The target was a response regulatory domain-containing protein from Ignavibacteria, possibly represented here by just one of its domains. The site of interest was a patch formed by two helices and the loops that follow them, and the binder was a nanobody. Every structure was a prediction and every binding outcome was computed from those structures, with nothing measured.

Target sequence: MEAKPKILVLEDDDIIKQVYRALFTKTSEFDLVFCKNDTEIQEELAKNHFDLFLIDLGLGQGKDGVEIIRDLRQIEEYRTTPIMVITAYTTMKDERDCLIAGATKFIRKPFDNNKIRNEIKNLTANIS

Starting nanobody: QVQLVESGGALVQPGGSLRLSCAASGFTISISVMRWYRQAPGKEREWVAGMAPYYNITSYEDSVKGRFTISRDDARNTVYLQMNSLKPEDTAVYYCNVRIRGEYWGQGTQVTVSS

The predicted pose of the binder on its target:
């Protein structure tokens, strides 16, 4: 009874959460769990296994995002799990810091919905 | 080799308390997500409680919140489940779980709550 891939989405904006739900609700391809901050992430990790992390960062949240990525990579269960960062960051330093911390993919806002769906499909295609 | 050994299960009366232990070897619990599951006869195994490795963040299934407490002793590499105000529906085999490039389970410990 292996279920569809479970994705943890860091996003605290209700409108943006609706965008992510709309991306995947029609096909029911993925099980999305939303967290608004690191505390909620850790609570969900205590319960569920996740196949991908989608870290949606707003302006000025770069340091918090890097720390979250680094913390995830220190957990044995998630050493290699895909981490996809989506952000309005405009600096190359912010992108580099996220990748050095362990992000798998970095996507700048605004983004193409189909591109995001395809990236998630690709990154979760080899789940085990 | 990753190994988990549960202990502390017993027969108790409703309202009673028990503390379960899960001795871990072959890995370090302080960097792992540790979880407790239970399985009642004829039912699927269900998640009960878990502990993320940082900031002592814990999470509980709704029916056990306020009654059960997960904790750990990093020096002994052991995870605990303190169960208070036990009810007959808590009767189950309790399992400790970790996921490290694969999922590992202990052998389980039986908890029976009956008058």
């Amino acid at each position: 009874m292996e279920a569809k891939p479970k994705i943890l989405v860091l996003e605290d904006d209700d409108i943006i959460k609706q965008v992510y739900r709309a991306l995947f609700t029609k096909t029911s391809e993925f099980d999305l769990v939303f967290c608004k901050n690191d505390t909620e992430i850790q609570e969900e990790l205590a319960k569920n296994h996740f196949d991908l992390f989608l870290i949606d960062l707003g302006l000025g949240q770069g340091k918090d995002g890097v720390e979250i990525i680094r913390d995830l990579r220190q957990i044995e269960e998630y050493r290699t799990t895909p981490i996809m960062v989506i952000t309005a960051y405009t600096t190359m330093k912010d992108e580099r810091d996220c990748l050095i911390a362990g992000a798998t993919k970095f996507i700048r806002k605004p983004f193409d919905n189909n591109k995001i769906r395809n990236e998630i499909k690709n990154l979760t295609a080899n789940i085990s | 080799q990753v190994q988990l050994v549960e202990s502390g299960g017993a027969l108790v009366q409703p309202g009673g308390s028990l503390r379960l232990s899960c001795a871990a070897s072959g890995f370090t619990i302080s960097i792992s997500v540790m979880r407790w599951y239970r399985q009642a006869p004829g039912k699927e195994r269900e998640w009960v409680a878990g502990m993320a490795p940082y900031y002592n963040i814990t999470s509980y299934e709704d029916s056990v919140k306020g009654r059960f407490t997960i904790s750990r002793d990093d020096a002994r590499n052991t995870v605990y489940l303190q169960m208070n105000s036990l009810k007959p529906e808590d009767t189950a085999v309790y399992y400790c779980n970790v996921r490290i490039r694969g999922e590992y389970w202990g052998q389980g410990t039986q908890v029976t709550v009956s008058s």

Residues are numbered sequentially along each chain, without an antibody numbering scheme. On the target, one stretch of the site ran from Gln42 to His49 and the other from Asp71 to Tyr78. The nanobody approached with all three CDR loops and the framework residue Trp47. Each candidate was made from the current lead, initially the starting nanobody, and compared with it.

With p.Pro53Lys in place, the target was predicted to be engaged far less well than by the current lead. Pro53, in CDR2, had rested against the target's Ile75, whereas the lysine candidate could not be placed on the target with confidence. Proline both restricts a loop's backbone and offers a small nonpolar surface. A flexible, charged lysine may have given up both advantages, and the mutation was dropped.

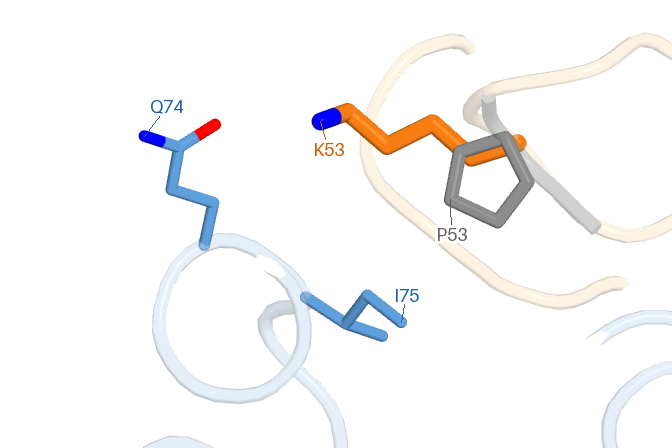
The p.Pro53Lys mutation beside target Gln74 and Ile75, with the old side chain gray, the new one orange and target residues blue, as in all close-ups. In every panel, a dashed line is a polar contact in that particular model; the text goes by what most predictions agree on, which may be fewer bonds.

The computed effect of p.Arg35Tyr was a large decrease in binding. Arg35, in CDR1, had hydrogen-bonded to the backbone of the target's Leu45, Ala46 and Asn48, leaned on Ala46 and formed a salt bridge with Glu77. No reliable complex emerged with tyrosine. Backbone carbonyls at the end of a helix often lack partners, and arginine can donate hydrogen bonds to several at once. Tyrosine, with one hydroxyl and no positive charge, probably could not replace that network, so Arg35 stayed.

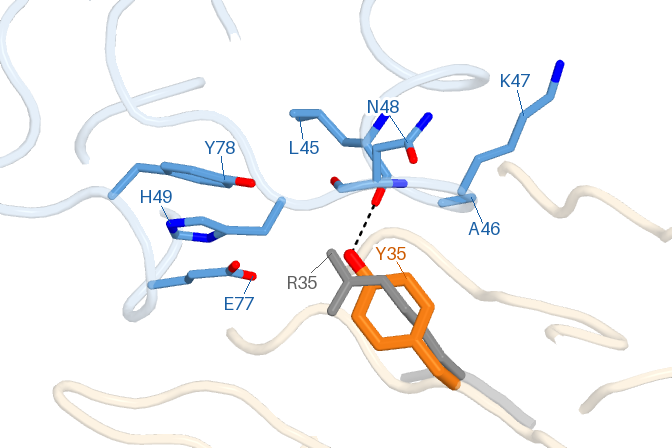
The p.Arg35Tyr mutation with target Leu45 through His49, Glu77 and Tyr78.

With p.Val33Ile, affinity for the target was expected to increase. Valine at this CDR1 position had packed against the target's Ala46, while isoleucine lay against Leu45, Ile75 and Tyr78. Isoleucine keeps valine's branched, nonpolar character and adds one carbon. That extra reach apparently let it settle among hydrophobic side chains from both stretches of the site. This candidate became the current lead.

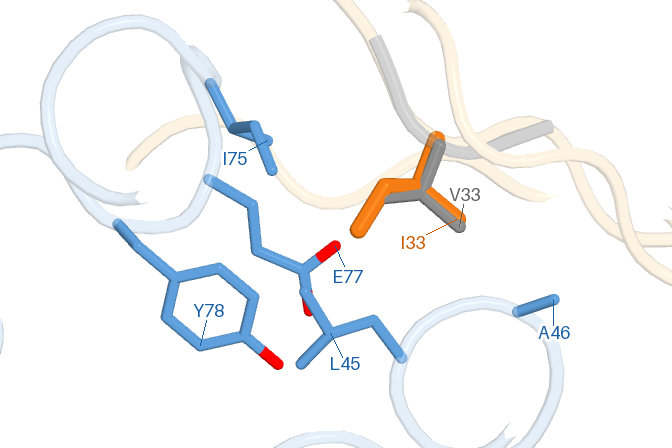
The p.Val33Ile mutation with target Leu45, Ala46, Ile75, Glu77 and Tyr78.

For p.Arg35Glu combined with p.Arg99Leu, the model expected binding to fall steeply. In the current lead, Arg35 held its backbone hydrogen bonds and salt bridge, while Arg99 in CDR3 hydrogen-bonded to the target's His49 and packed against His49 and Glu77. The candidate had no dependable binding pose. Removing two positive charges near Glu77 and adding a negative one plausibly made the surfaces repel, although the loss could not be divided between the mutations. Neither was kept.

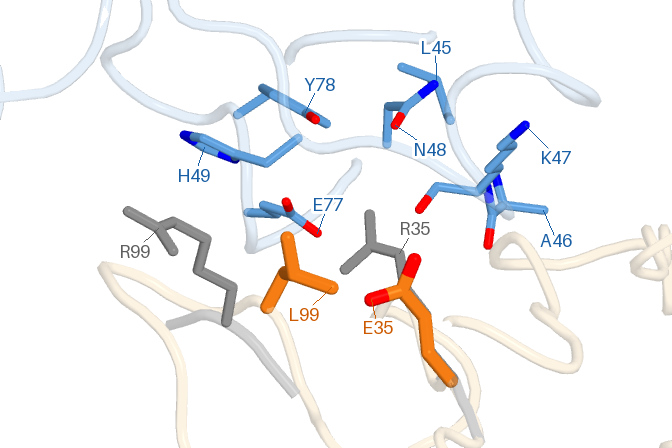
The p.Arg35Glu and p.Arg99Leu mutations laid onto the earlier design's pose, with target Leu45 through His49, Glu77 and Tyr78.

In silico, p.Gly50Tyr sharply lowered affinity for the target. Gly50, in CDR2, had only grazed the target's Ala46, and with tyrosine there the model found no convincing arrangement of the two proteins. A light contact does not always mean spare room. Glycine may have allowed a close approach that an aromatic ring would block, and it was retained.

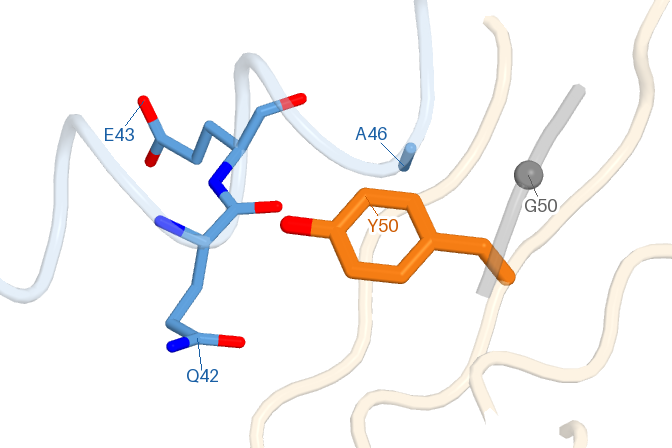
The p.Gly50Tyr mutation with target Gln42, Glu43 and Ala46.

Carrying p.Gly50Asn and p.Arg99Lys, the next candidate was predicted to engage the target much more weakly than the current lead. Its placement was too uncertain to show what replaced the contact of Gly50 with the target's Ala46, or those of Arg99 with His49 and Glu77. Lysine preserves charge but lacks arginine's broad, flat end, and asparagine adds bulk where there had been no side chain. Either could have contributed, and both were discarded.

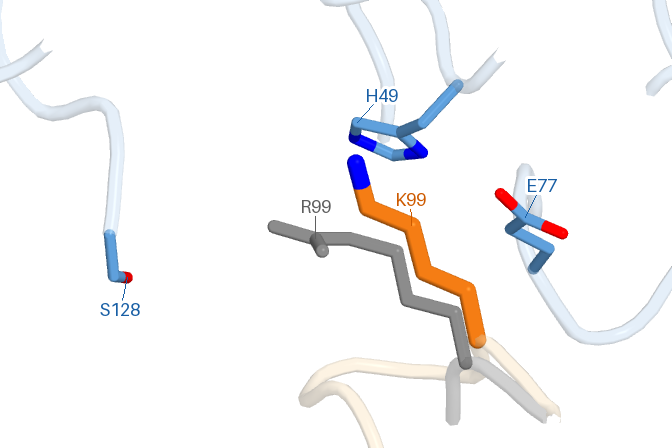
The p.Arg99Lys mutation laid onto the earlier design's pose, with target His49, Glu77 and Ser128.

The prediction for p.Tyr55Val was essentially no change in binding. Tyr55, in CDR2, had made a hydrogen bond to the target's Asp71, whereas valine made no consistent contact with the target. A hydrogen bond can be worth little when water is able to replace it, which may have been the case here. With no gain on offer, the current lead kept its tyrosine.

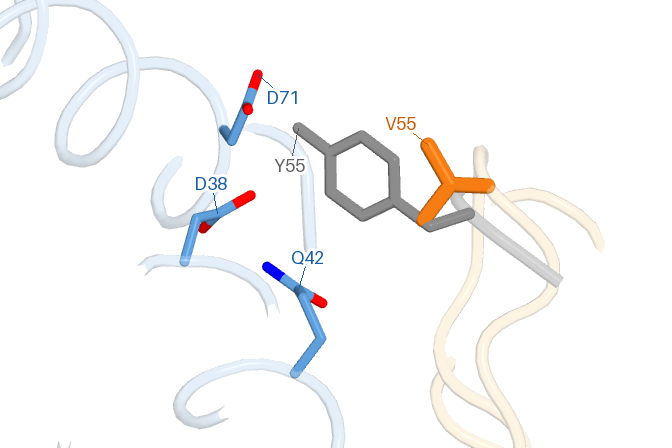
The p.Tyr55Val mutation with target Asp38, Gln42 and Asp71.

When p.Ser32Tyr was paired with p.Ile33Lys, affinity was expected to drop heavily. Ser32 had brushed the target's Glu76, and Ile33 had sat against Leu45, Ile75 and Tyr78, but the candidate yielded no trustworthy complex. Burying a lysine charge among those hydrophobic residues would probably be costly. The bulky tyrosine next door might also have interfered, and the pair was set aside.

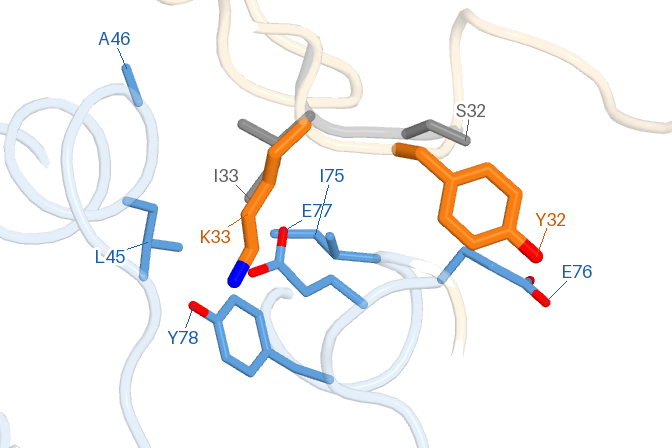
The p.Ile33Lys and p.Ser32Tyr mutations laid onto the earlier design's pose, with target Leu45, Ala46 and Ile75 through Tyr78.

For p.Ile33Asn together with p.Ser59His, the model anticipated a large fall in binding. Ile33 had occupied the target's hydrophobic patch, and Ser59 in CDR2 had lightly touched Glu43 and Ala46. The new residues could not be positioned reliably. Asparagine is close to isoleucine in size but polar, so this result and the previous one were consistent with position 33 needing a nonpolar side chain. Both included a second mutation, however, which left that an inference. The current lead was unchanged.

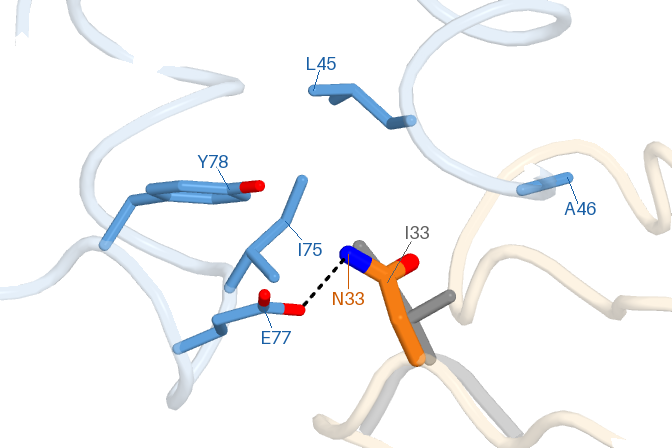
The p.Ile33Asn mutation with target Leu45, Ala46, Ile75, Glu77 and Tyr78.

By computation, p.Gly50Leu with p.Arg99Ser greatly reduced affinity, and no credible pose remained. Serine was probably too short to reproduce the contacts of Arg99 with the target's His49 and Glu77, while leucine may have crowded the approach to Ala46. Aromatic, polar and aliphatic replacements of Gly50 had now all appeared in much poorer candidates. That suggested a shortage of space, though only tyrosine had been tested alone. Neither mutation went forward.

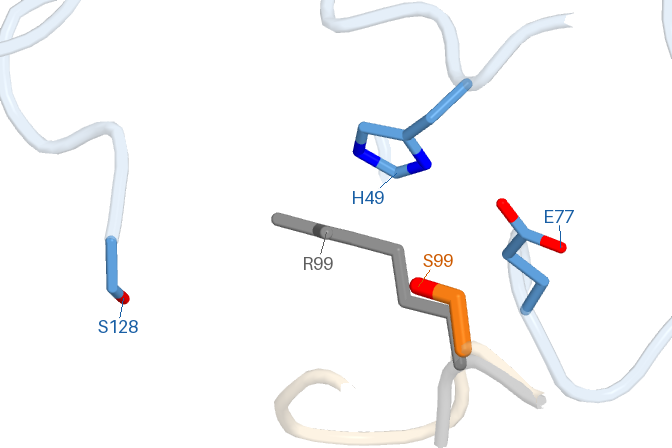
The p.Arg99Ser mutation laid onto the earlier design's pose, with target His49, Glu77 and Ser128.

With p.Arg35Tyr and p.Tyr55Leu in place, predicted engagement of the target was far worse than for the current lead. The model could not settle on a complex after losing both the Arg35 network and the hydrogen bond from Tyr55 to the target's Asp71. Since p.Arg35Tyr alone had been very damaging and position 55 had tolerated valine, the arginine was the likelier cause. The candidate was rejected.

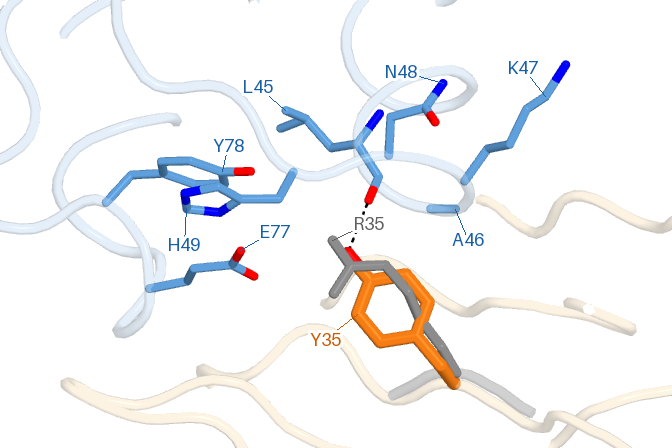
The p.Arg35Tyr mutation with target Leu45 through His49, Glu77 and Tyr78.

For p.Arg35Ser, the computed change in binding was a large decrease, with the nanobody's position left uncertain. Serine is small enough that crowding was an unlikely explanation. What it shared with tyrosine and glutamate was an inability to bridge the target's backbone at Leu45, Ala46 and Asn48 while pairing with Glu77. This pointed to a need for arginine's own chemistry, and Arg35 was preserved.

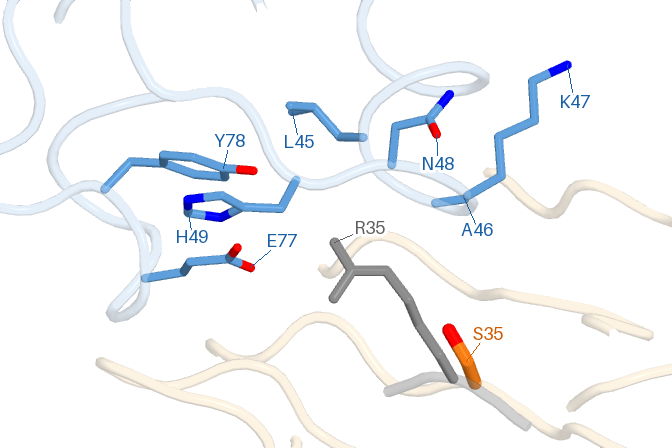
The p.Arg35Ser mutation with target Leu45 through His49, Glu77 and Tyr78.

Given p.Arg99Gly, affinity for the target was expected to decrease. The hydrogen bond to the target's His49 and the packing against His49 and Glu77 gave way to a faint touch on Glu77. This single mutation indicated that Arg99 was useful, though its predicted cost was smaller than that of replacing Arg35. It also hinted that the steeper losses in earlier pairs involving position 99 owed something to the partner mutations. Arg99 remained in the current lead.

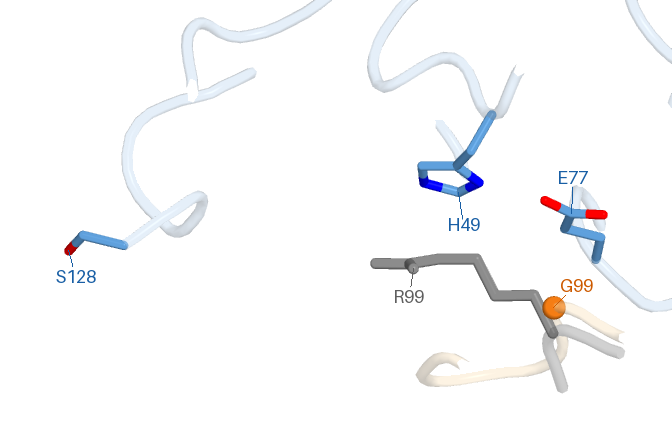
The p.Arg99Gly mutation with target His49, Glu77 and Ser128.

For p.Ala52Leu with p.Ile57Thr, both in CDR2, the model expected binding to rise substantially. Ala52 had scarcely reached the target's Gln42 and Ala46, whereas leucine packed against both and against Leu45. Ile57 had lain against Gln42 and Glu43, and threonine gave up the Glu43 contact but stayed on Gln42 and added a hydrogen bond to it. Leucine seemed to fill spare space along the helix, while threonine offered a polar partner to a polar side chain. Neither was tested alone, so the gain belonged to the pair, and both entered the new lead.

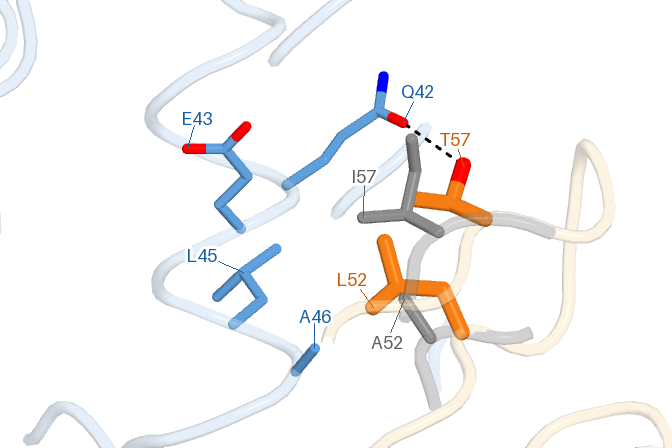
The p.Ala52Leu and p.Ile57Thr mutations with target Gln42, Glu43, Leu45 and Ala46.

In silico, p.Thr28Ser with p.Ser32Asn left affinity about where it was. Position 28, in CDR1, had no lasting contact with the target as either residue. At position 32, asparagine turned a glancing contact with the target's Glu76 into a hydrogen bond. As with Tyr55, a polar contact made little apparent difference, perhaps because it competed with water. The mutations were not adopted.

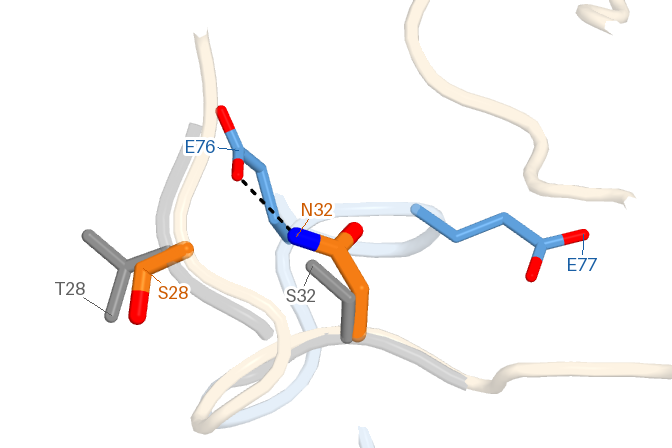
The p.Ser32Asn and p.Thr28Ser mutations with target Glu76 and Glu77.

The best design overall therefore carried p.Val33Ile, p.Ala52Leu and p.Ile57Thr. Its interface was modelled with confidence, and it was predicted to bind far better than the starting nanobody.

Final nanobody: QVQLVESGGALVQPGGSLRLSCAASGFTISISIMRWYRQAPGKEREWVAGMLPYYNTTSYEDSVKGRFTISRDDARNTVYLQMNSLKPEDTAVYYCNVRIRGEYWGQGTQVTVSS

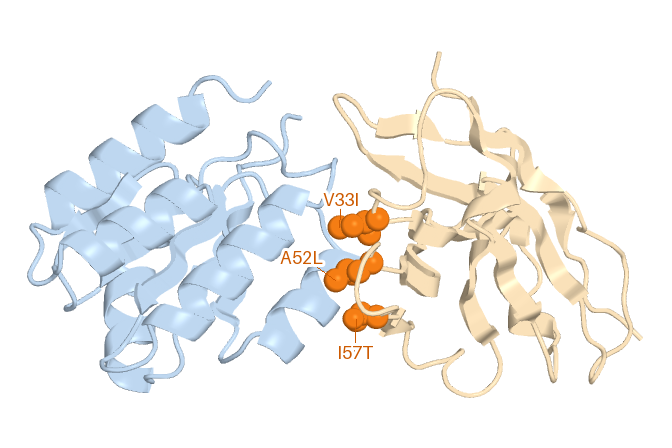
The whole final complex, with the target pale blue, the nanobody pale orange and the side chains that differ from the start shown as orange spheres.

Taken together, the predictions favored a binder with arginine at position 35, hydrogen-bonding to the target's backbone at Leu45, Ala46 and Asn48 and pairing with Glu77. They favored a branched hydrophobic residue at 33, with isoleucine against the target's Leu45 and Ile75, and the combination of Leu52 packed along the helix with Thr57 hydrogen-bonded to the target's Gln42. The binder's Gly50, Pro53 and Arg99 were best kept, for probable close approach, packing on Ile75, and contact with His49 and Glu77, respectively. Its Ile31, Trp47, Tyr54 and Ile100 also touched the target but were never varied, while positions 28, 32 and 55 accepted modest changes in size or polarity without predicted benefit. The predictions argued against replacing Arg35, adding bulk at 50, putting lysine at 53, stripping the side chain from 99 and, less directly, placing polar or charged residues at 33.